# Fitting an antibody to a fructose transporter subunit

How does an antibody grip a surface that mixes exposed charges with greasy side chains? This site on a fructose PTS transporter subunit IIA from Bacilli offers an acidic loop and a helical face where hydrocarbon lies beside a lysine. Covering a charge strips away water, a cost the binder must repay with suitable partners.

Target sequence: MEARDAIKRKLIKTNMNVTTKDEAFSELVSLLKNEGFVSDEGGFIKDIYLRESEGQTGIGNYIAIPHGKSSHVTEPAVVIGINSSEIPWETLDDNGVKVIVLFAVENDSIAAQEHL

Starting antibody Fv: VH: EVQLQESGPSLVKPSQTLSLTCSVTGDSITSNYWSWIRKFPGNKLEYMGYISRIGKTYYHPSLKSRISITRDTSKNQHYLQLSSVTTEDTATYYCANKKLNYWGEGTLVTVSA VL: DIVLTQSPATLSVTPGDSVSLSCRASQSIQFHLHWYQQKSHESPRLLIKYADTLQSGIPSRFSGSGSGTDFTLSINSVETEDFGMYFCQQSKELPYTFGGGTKLEIK

Folding the sequences together gives this model.
């Protein structure tokens, strides 16, 4: 599946109103689970945090690009969340995050990582 | 590789300001978040606060009236100041990155008359 | 603040024994729990991140488990270099907090 196709479908949530990173991931990963892209919400969210421990995902201008490289990914996908207020997040410009572009990537392949 | 080294006085008198320096090598201090942690006698660890890549700070609420974390980007150093110290501030002080996977060697500061 | 309670306070063992160290959180921290080792006159060393993920360079005899409020660090066949202090630390919310430590000592 192309990331552009995922963005045009039910993987865009424009009405988020959360205050924490955990809440944001919970909403976005629940959507991925319900649409069949992720098999285990809790496991996938942990894999997102493991990737975050390797480098920050807040790129500035209120945008974050977290990645979940995980065995819990059934099919690669991109989910986009737009939140009403800033969510605390480590970012390049120290602003919070309002737009989250979450990449779900299958575990096991350098080639799979490079396609995202 | 990133290395951190604490320096400063090992003995401070009550009511004075404890001042420590963390020197960072192998990376720019503007590329990371940097933390201070202390370990009391009896092995109790306390997270004190951090300074962000652009100089924004977070402080532990119990220390907020006495703590200051600052930096000098030209020296690639960040600093801890703790005012109005008492003997209860006797501890080993560490600097670390915010992920707490790189730690300095620690420096013991004794607060004693 | 989230309180982390470690038990036992001291664990006396012979090299070769297998041991488990406990960390209990005062409220759910999900998987936001990390384990550190601190030997005498050294700085803390990260062993396990996010409850069960071994940090690069740490021997495989170390493992972690648990979620929510109850967490365990296991050492399979303790070696002489493993004696020292072990701390858990939560990163669920600021301020980050540490457990009171477990001292692993030779019997």
């Amino acid at each position: 599946m192309e990331a552009r196709d995922a963005i045009k479908r039910k993987l865009i949530k424009t009405n988020m109103n959360v205050t924490t990173k955990d809440e944001a991931f919970s909403e976005l990963v629940s959507l991925l689970k319900n649409e069949g892209f992720v098999s285990d919400e809790g496991g996938f969210i942990k894999d997102i945090y493991l990737r975050e421990s390797e480098g920050q995902t807040g790129i500035g201008n209120y945008i974050a690009i977290p990645h979940g490289k995980s065995s819990h990914v059934t099919e690669p996908a991109v989910v986009i969340g737009i939140n009403s207020s800033e969510i605390p997040w480590e970012t390049l410009d120290d602003n919070g995050v309002k737009v989250i572009v979450l990449f779900a990537v299958e575990n096991d392949s350098i080639a799979a990582q490079e396609h995202l | 590789e990133v290395q951190l080294q604490e320096s400063g006085p090992s003995l401070v008198k009550p009511s004075q300001t404890l001042s420590l320096t963390c020197s960072v090598t192998g990376d720019s201090i503007t590329s990371n978040y940097w933390s201070w942690i202390r370990k009391f006698p009896g092995n109790k660890l306390e997270y004190m606060g951090y300074i962000s890549r652009i100089g924004k700070t977070y402080y532990h609420p119990s220390l907020k009236s006495r703590i200051s974390i600052t930096r000098d980007t030209s020296k690639n150093q960040h600093y801890l100041q703790l005012s109005s110290v008492t003997t209860e501030d006797t501890a080993t002080y560490y600097c670390a990155n915010k992920k707490l996977n790189y730690w300095g060697e620690g420096t013991l500061v004794t607060v004693s008359a | 603040d989230i309180v982390l309670t470690q038990s036992p306070a001291t664990l006396s063992v012979t090299p070769g024994d297998s041991v488990s160290l406990s960390c209990r959180a005062s409220q759910s921290i999900q998987f936001h729990l990390h384990w550190y080792q601190q030997k005498s006159h050294e700085s803390p060393r990260l062993l396990i991140k996010y409850a069960d993920t071994l940090q690069s360079g740490i021997p495989s005899r170390f493992s972690g488990s648990g979620s929510g409020t109850d967490f365990t660090l296991s050492i399979n066949s303790v070696e002489t270099e493993d004696f020292g202090m072990y701390f858990c630390q939560q990163s669920k919310e600021l301020p980050y907090t540490f457990g009171g430590g477990t001292k692993l000592e030779i019997k």

Numbering is sequential along each chain. All structures and outcomes here come from calculation, not experiment.

Initially, the heavy chain meets the target's loop at E90, L92 and D94. The light chain covers the target's helical I45, K46, Y49 and L50 and also reaches D22. Each variant is compared with the parent, the best design so far.

## 1. Heavy-chain I54F, light-chain F31W/H32F

What do three aromatic substitutions do?

Result: Predicted affinity is lower. Heavy-chain F54 covers more of the target's loop, and light-chain W31 keeps the old partners. However, light-chain F32 cannot hydrogen-bond to target D22 as histidine does, which may outweigh the added packing.

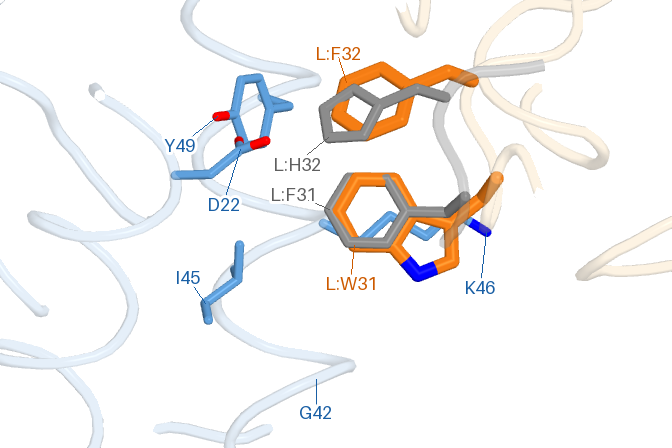
Light-chain F31W/H32F near target D22, I45, K46 and Y49, with old side chains gray, new ones orange and target residues blue. Only one of the repeated predictions is pictured each time, with dashes for its possible hydrogen bonds; the text follows the consensus of the predictions, so the two can differ.

## 2. Heavy-chain K98H, light-chain Y50V

Can histidine and valine stand in for lysine and tyrosine?

Result: The pair is expected to reduce affinity. In heavy-chain CDR-H3, the salt bridge to target E90 becomes a hydrogen bond. Light-chain V50 still touches target K46, Y49 and L50, but offers less surface. Either change could be responsible.

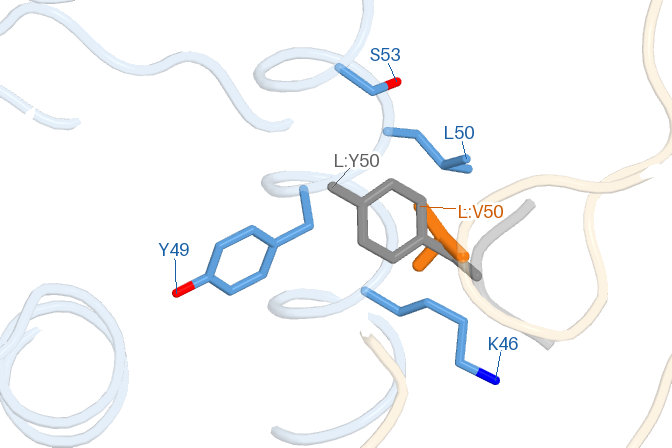
Light-chain Y50V beside target K46, Y49, L50 and S53.

## 3. Light-chain K49R

Does it matter which basic residue occupies this framework position?

Result: The mutation is predicted to be neutral, and the parent stays. Like lysine, arginine rests against target L50 and hydrogen-bonds to S53, apparently doing the same job.

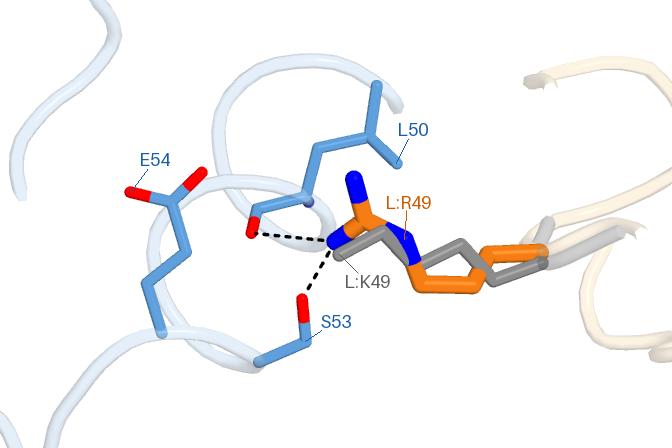
Light-chain K49R near target L50, S53 and E54.

## 4. Heavy-chain I54M

What happens when this CDR-H2 side chain loses its branch?

Result: Predicted affinity is higher, and this variant becomes the parent. Isoleucine touches target D94; methionine also reaches D93 and hydrogen-bonds to D94 through its backbone. Heavy-chain Y33 gains a bond to the target's T91 backbone. A slender, uncharged side chain may let the loops settle together.

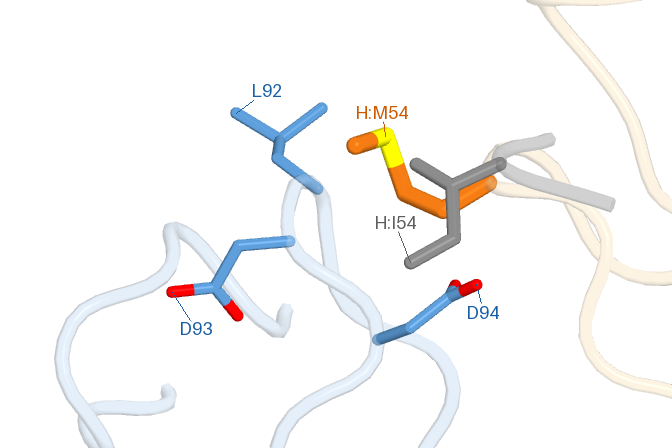
Heavy-chain I54M against target L92, D93 and D94.

## 5. Light-chain K49R/Y50R

How do neighboring arginines fare against the helix?

Result: They are strongly disfavored by the calculation, which finds no reliable binding arrangement. K49R alone is neutral in the earlier parent, so suspicion falls on Y50R. It replaces a ring lying on target K46, Y49 and L50 with a positive charge that K46 could repel.

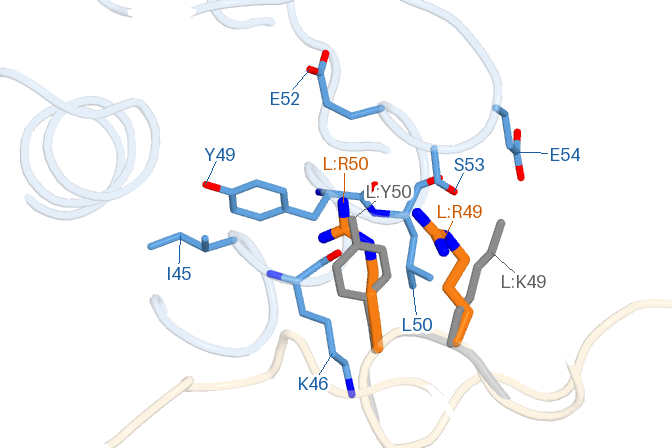
Light-chain K49R/Y50R overlaid on the parent's pose, near target K46, Y49, L50 and S53.

## 6. Light-chain F31L

Is leucine interchangeable with phenylalanine in CDR-L1?

Result: This mutation is expected to hurt. Phenylalanine spans target I45, K46 and Y49, whereas leucine reaches only K46. Light-chain Y50 also loses its packing against K46. Hydrophobicity alone seems insufficient here without the ring's breadth.

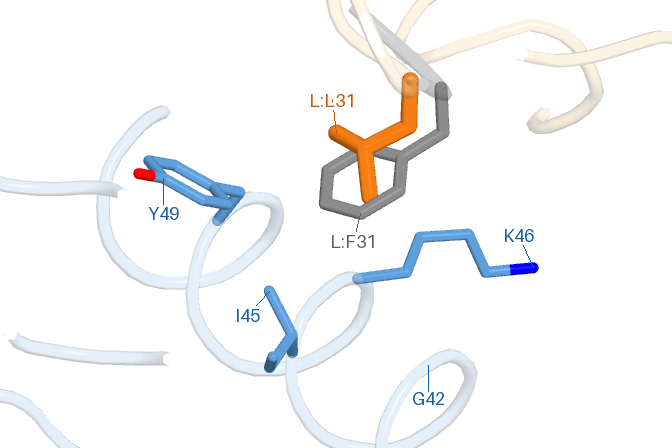
Light-chain F31L facing target I45, K46 and Y49.

## 7. Heavy-chain K98R, light-chain F31N/H32I

What if arginine enters CDR-H3 while CDR-L1 exchanges two rings?

Result: Predicted affinity is far lower, and the complex cannot be modelled with confidence. Arginine could in principle still pair with target E90. The light-chain mutations remove the ring covering target I45, K46 and Y49 and the hydrogen-bond partner for D22, making them likelier causes.

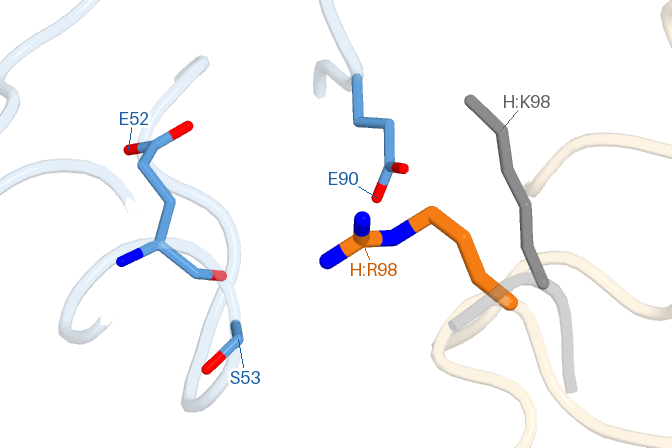
Heavy-chain K98R overlaid on the parent's pose, near target E52, S53 and E90.

## 8. Heavy-chain K56Y, light-chain F31Q

Can one chain gain a ring while the other gives one up?

Result: The combination is predicted to be highly deleterious, with no dependable pose. In the parent, heavy-chain K56 contacts target D94 and light-chain F31 covers the helix. Losing a positive charge near the acidic loop and putting an amide on a greasy patch could both contribute.

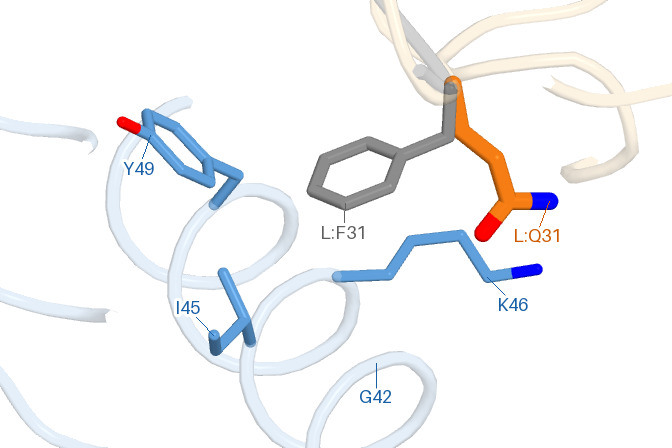
Light-chain F31Q overlaid on the parent's pose, near target I45, K46 and Y49.

## 9. Heavy-chain S52G, light-chain Q55E

What follows from removing a hydroxyl and adding an acid?

Result: The pair is favored by the calculation and is carried forward. Heavy-chain position 52 loses its hydrogen bond to target D94, but the backbones of heavy-chain R53, G55 and K56 gain bonds to that aspartate. Glycine may make room for it to nestle into CDR-H2. Light-chain position 55 has no lasting target contact before or after, though its contribution cannot be excluded.

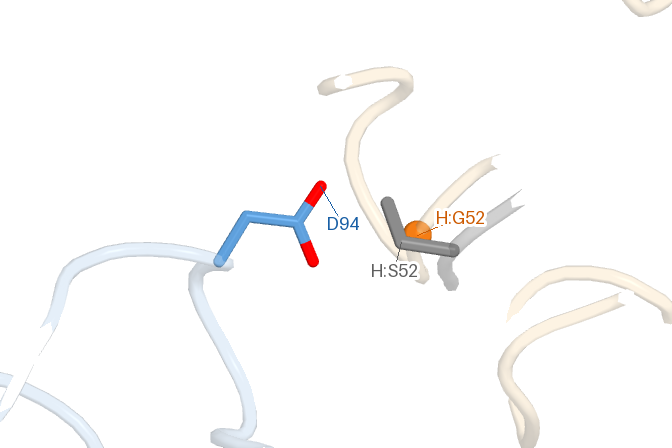
Heavy-chain S52G beside target D94.

## 10. Light-chain Q30L/T53V

What comes of making two polar positions hydrophobic?

Result: Predicted affinity is essentially unchanged, so the parent is retained. Light-chain L30 packs against target D22, which glutamine only grazes, and V53 touches target L50 as threonine does. Light-chain K49 loses its hydrogen bond to target S53, perhaps offsetting any gain.

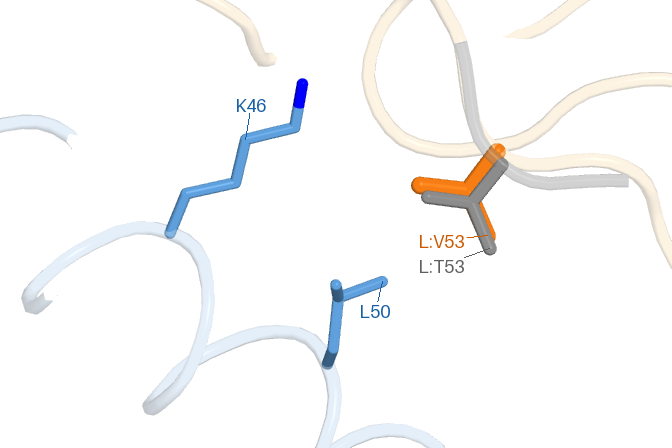
Light-chain T53V near target K46 and L50.

## 11. Heavy-chain Y33F, light-chain Y50A/D52N

What is the effect of trimming two tyrosines and neutralizing an aspartate?

Result: These mutations are expected to reduce affinity sharply. Without its hydroxyl, heavy-chain F33 still touches target E90 but loses the hydrogen bonds to T91 and D94. Light-chain A50 no longer reaches target Y49, and N52 offers target K46 a hydrogen bond in place of a salt bridge. The blame cannot be apportioned.

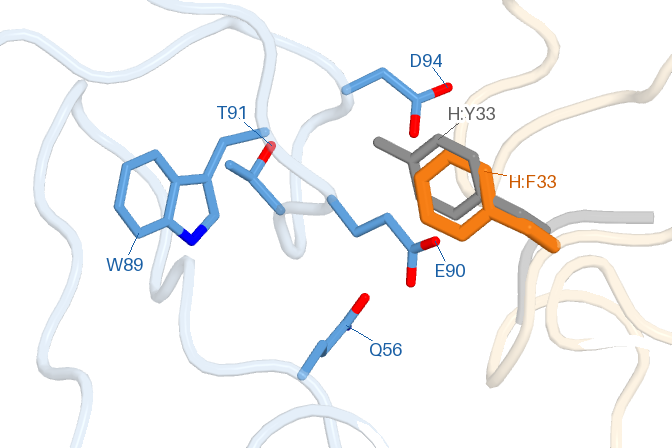
Heavy-chain Y33F near target E90, T91 and D94.

## 12. Heavy-chain N32Q, light-chain Q30W/T53V

How does tryptophan fare alongside a longer amide and a valine?

Result: The set is expected to enhance affinity and becomes the parent. Light-chain W30 lies against target D22 and extends to I45, which neither glutamine nor leucine reaches. As in variant 10, light-chain V53 stays on target L50 while light-chain K49 loses its hydrogen bond. The broad indole is the likeliest source of the gain, although heavy-chain Q32, making no consistent contact, could act indirectly.

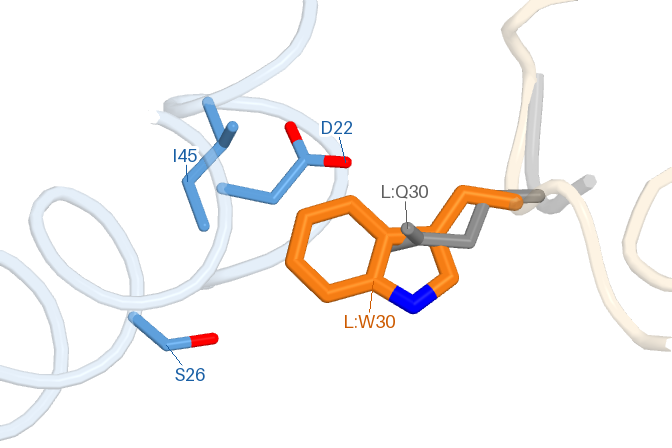
Light-chain Q30W near target D22, S26 and I45.

## 13. Heavy-chain M54I, light-chain F31L/D52R

What if isoleucine returns, together with a leucine and a charge reversal?

Result: Predicted affinity is much lower. Heavy-chain I54 keeps methionine's contacts, so these reveal no cost of the reversion. Light-chain L31 again loses target I45 and Y49. Light-chain R52 gives up the salt bridge to target K46 and is probably repelled by it.

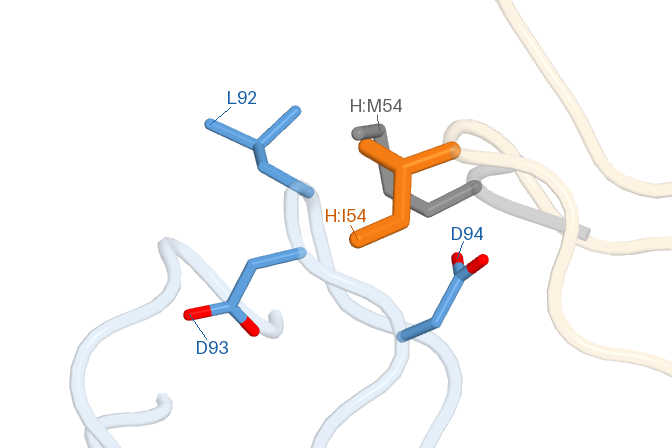
Heavy-chain M54I against target L92, D93 and D94.

## 14. Light-chain F31L/Y50I/K92L

Can aliphatic side chains replace two rings and a lysine?

Result: The calculation disfavors this variant. Light-chain L31 touches only target K46, I50 loses the backbone hydrogen bond to K46, and L92 cannot form a salt bridge with target D22. New hydrogen bonds from heavy-chain K99 and light-chain K49 apparently fail to compensate.

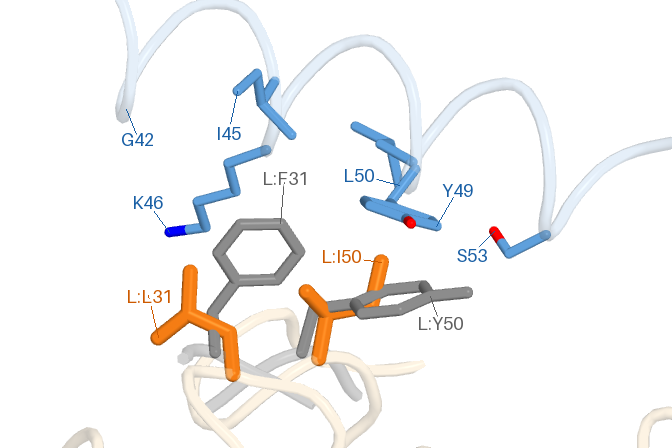
Light-chain F31L/Y50I facing target I45, K46, Y49 and L50.

## 15. Heavy-chain M54K, light-chain W30Y/H32R

What do extra positive charges and a smaller ring do near the target's aspartates?

Result: The combination is expected to hurt considerably. Heavy-chain K54 keeps methionine's contacts without forming a salt bridge. Light-chain R32 pairs with target D22, but light-chain K92 loses that pairing, suggesting competition. Light-chain Y30 also falls short of target I45.

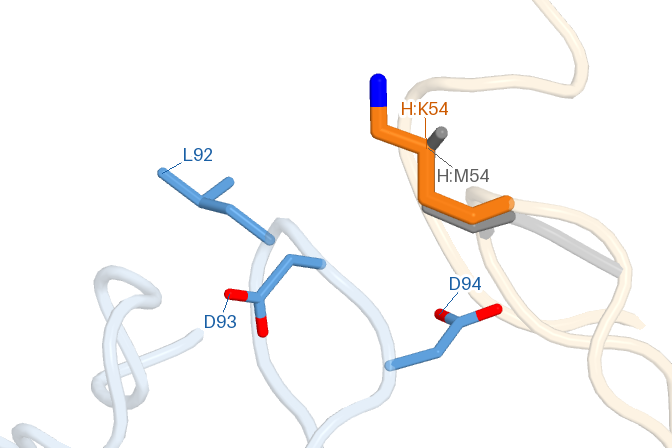
Heavy-chain M54K beside target L92, D93 and D94.

## 16. Heavy-chain R53Y, light-chain Y50A/K92R

What happens when tyrosine enters CDR-H2 and leaves CDR-L2, while lysine becomes arginine in CDR-L3?

Result: The variant is predicted to be deleterious. Heavy-chain Y53 adds contacts with target Q56 and T91, and light-chain R92 preserves the salt bridge to target D22. Light-chain A50, however, loses the packing on target Y49 and L50. That loss, or removing arginine near the acidic loop, may dominate.

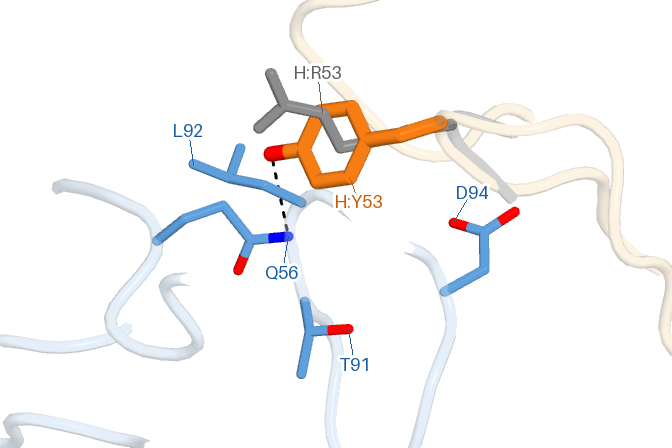
Heavy-chain R53Y near target Q56, T91, L92 and D94.

## 17. Heavy-chain Y33R/K56Y, light-chain V53Y

Can arginine replace one tyrosine while tyrosines appear at two other positions?

Result: Predicted affinity is markedly lower. Heavy-chain R33 touches target E90 without forming a salt bridge and loses the hydrogen bonds to T91 and D94. Heavy-chain Y56 and light-chain Y53 keep their predecessors' contacts. As in variant 11, losing the tyrosine hydroxyl is a plausible cause.

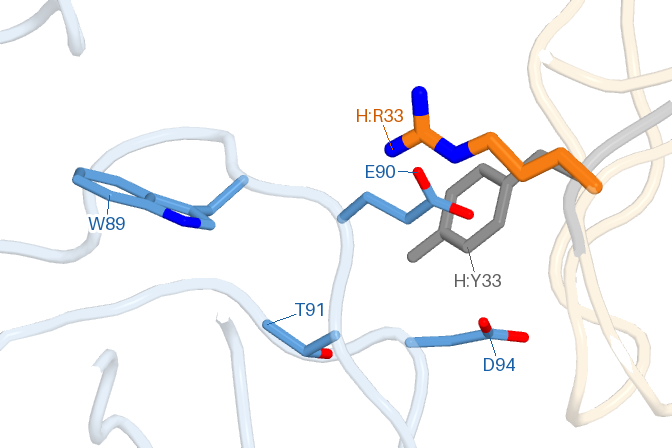
Heavy-chain Y33R near target W89, E90, T91 and D94.

## What this target wants

The best design is variant 12, carrying heavy-chain N32Q/S52G/I54M and light-chain Q30W/T53V/Q55E. Its interface is modelled with confidence, and its predicted affinity is far higher than that of the starting antibody.

Final sequence: VH: EVQLQESGPSLVKPSQTLSLTCSVTGDSITSQYWSWIRKFPGNKLEYMGYIGRMGKTYYHPSLKSRISITRDTSKNQHYLQLSSVTTEDTATYYCANKKLNYWGEGTLVTVSA VL: DIVLTQSPATLSVTPGDSVSLSCRASQSIWFHLHWYQQKSHESPRLLIKYADVLESGIPSRFSGSGSGTDFTLSINSVETEDFGMYFCQQSKELPYTFGGGTKLEIK

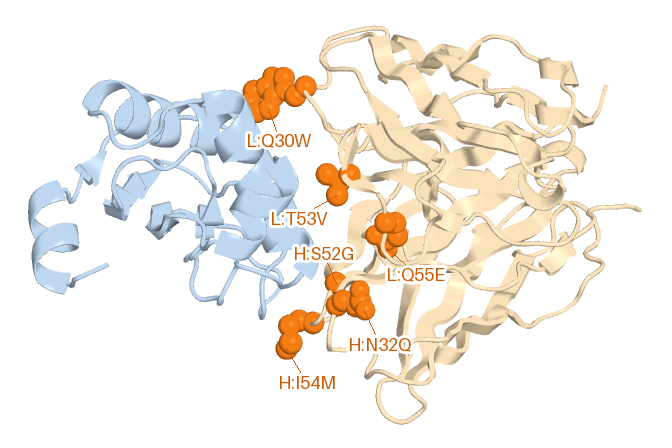
The final complex, with the target pale blue, the binder pale orange and side chains that differ from the start as orange spheres.

At the acidic loop, the predictions favor cradling target D94 in the backbone of heavy-chain residues 53 to 56, with glycine at 52 and methionine at 54. Heavy-chain Y33 supplies a hydroxyl for target T91 and D94, while heavy-chain K98 and K99 pair with target E90.

On the helical face, they favor broad rings: light-chain W30 and F31 over target I45, and light-chain F31 and Y50 against target Y49. Light-chain D52 complements target K46, while light-chain H32 and K92 serve target D22. Light-chain position 49 tolerates lysine or arginine.

The calculations argue against shrinking those rings, removing the heavy-chain Y33 hydroxyl, placing positive charge near target K46, or crowding target D22 with another cation. Most of this advice rests on combined mutations; only the preferences for heavy-chain M54 over isoleucine and light-chain F31 over leucine, and the tolerance at light-chain 49, come from single changes.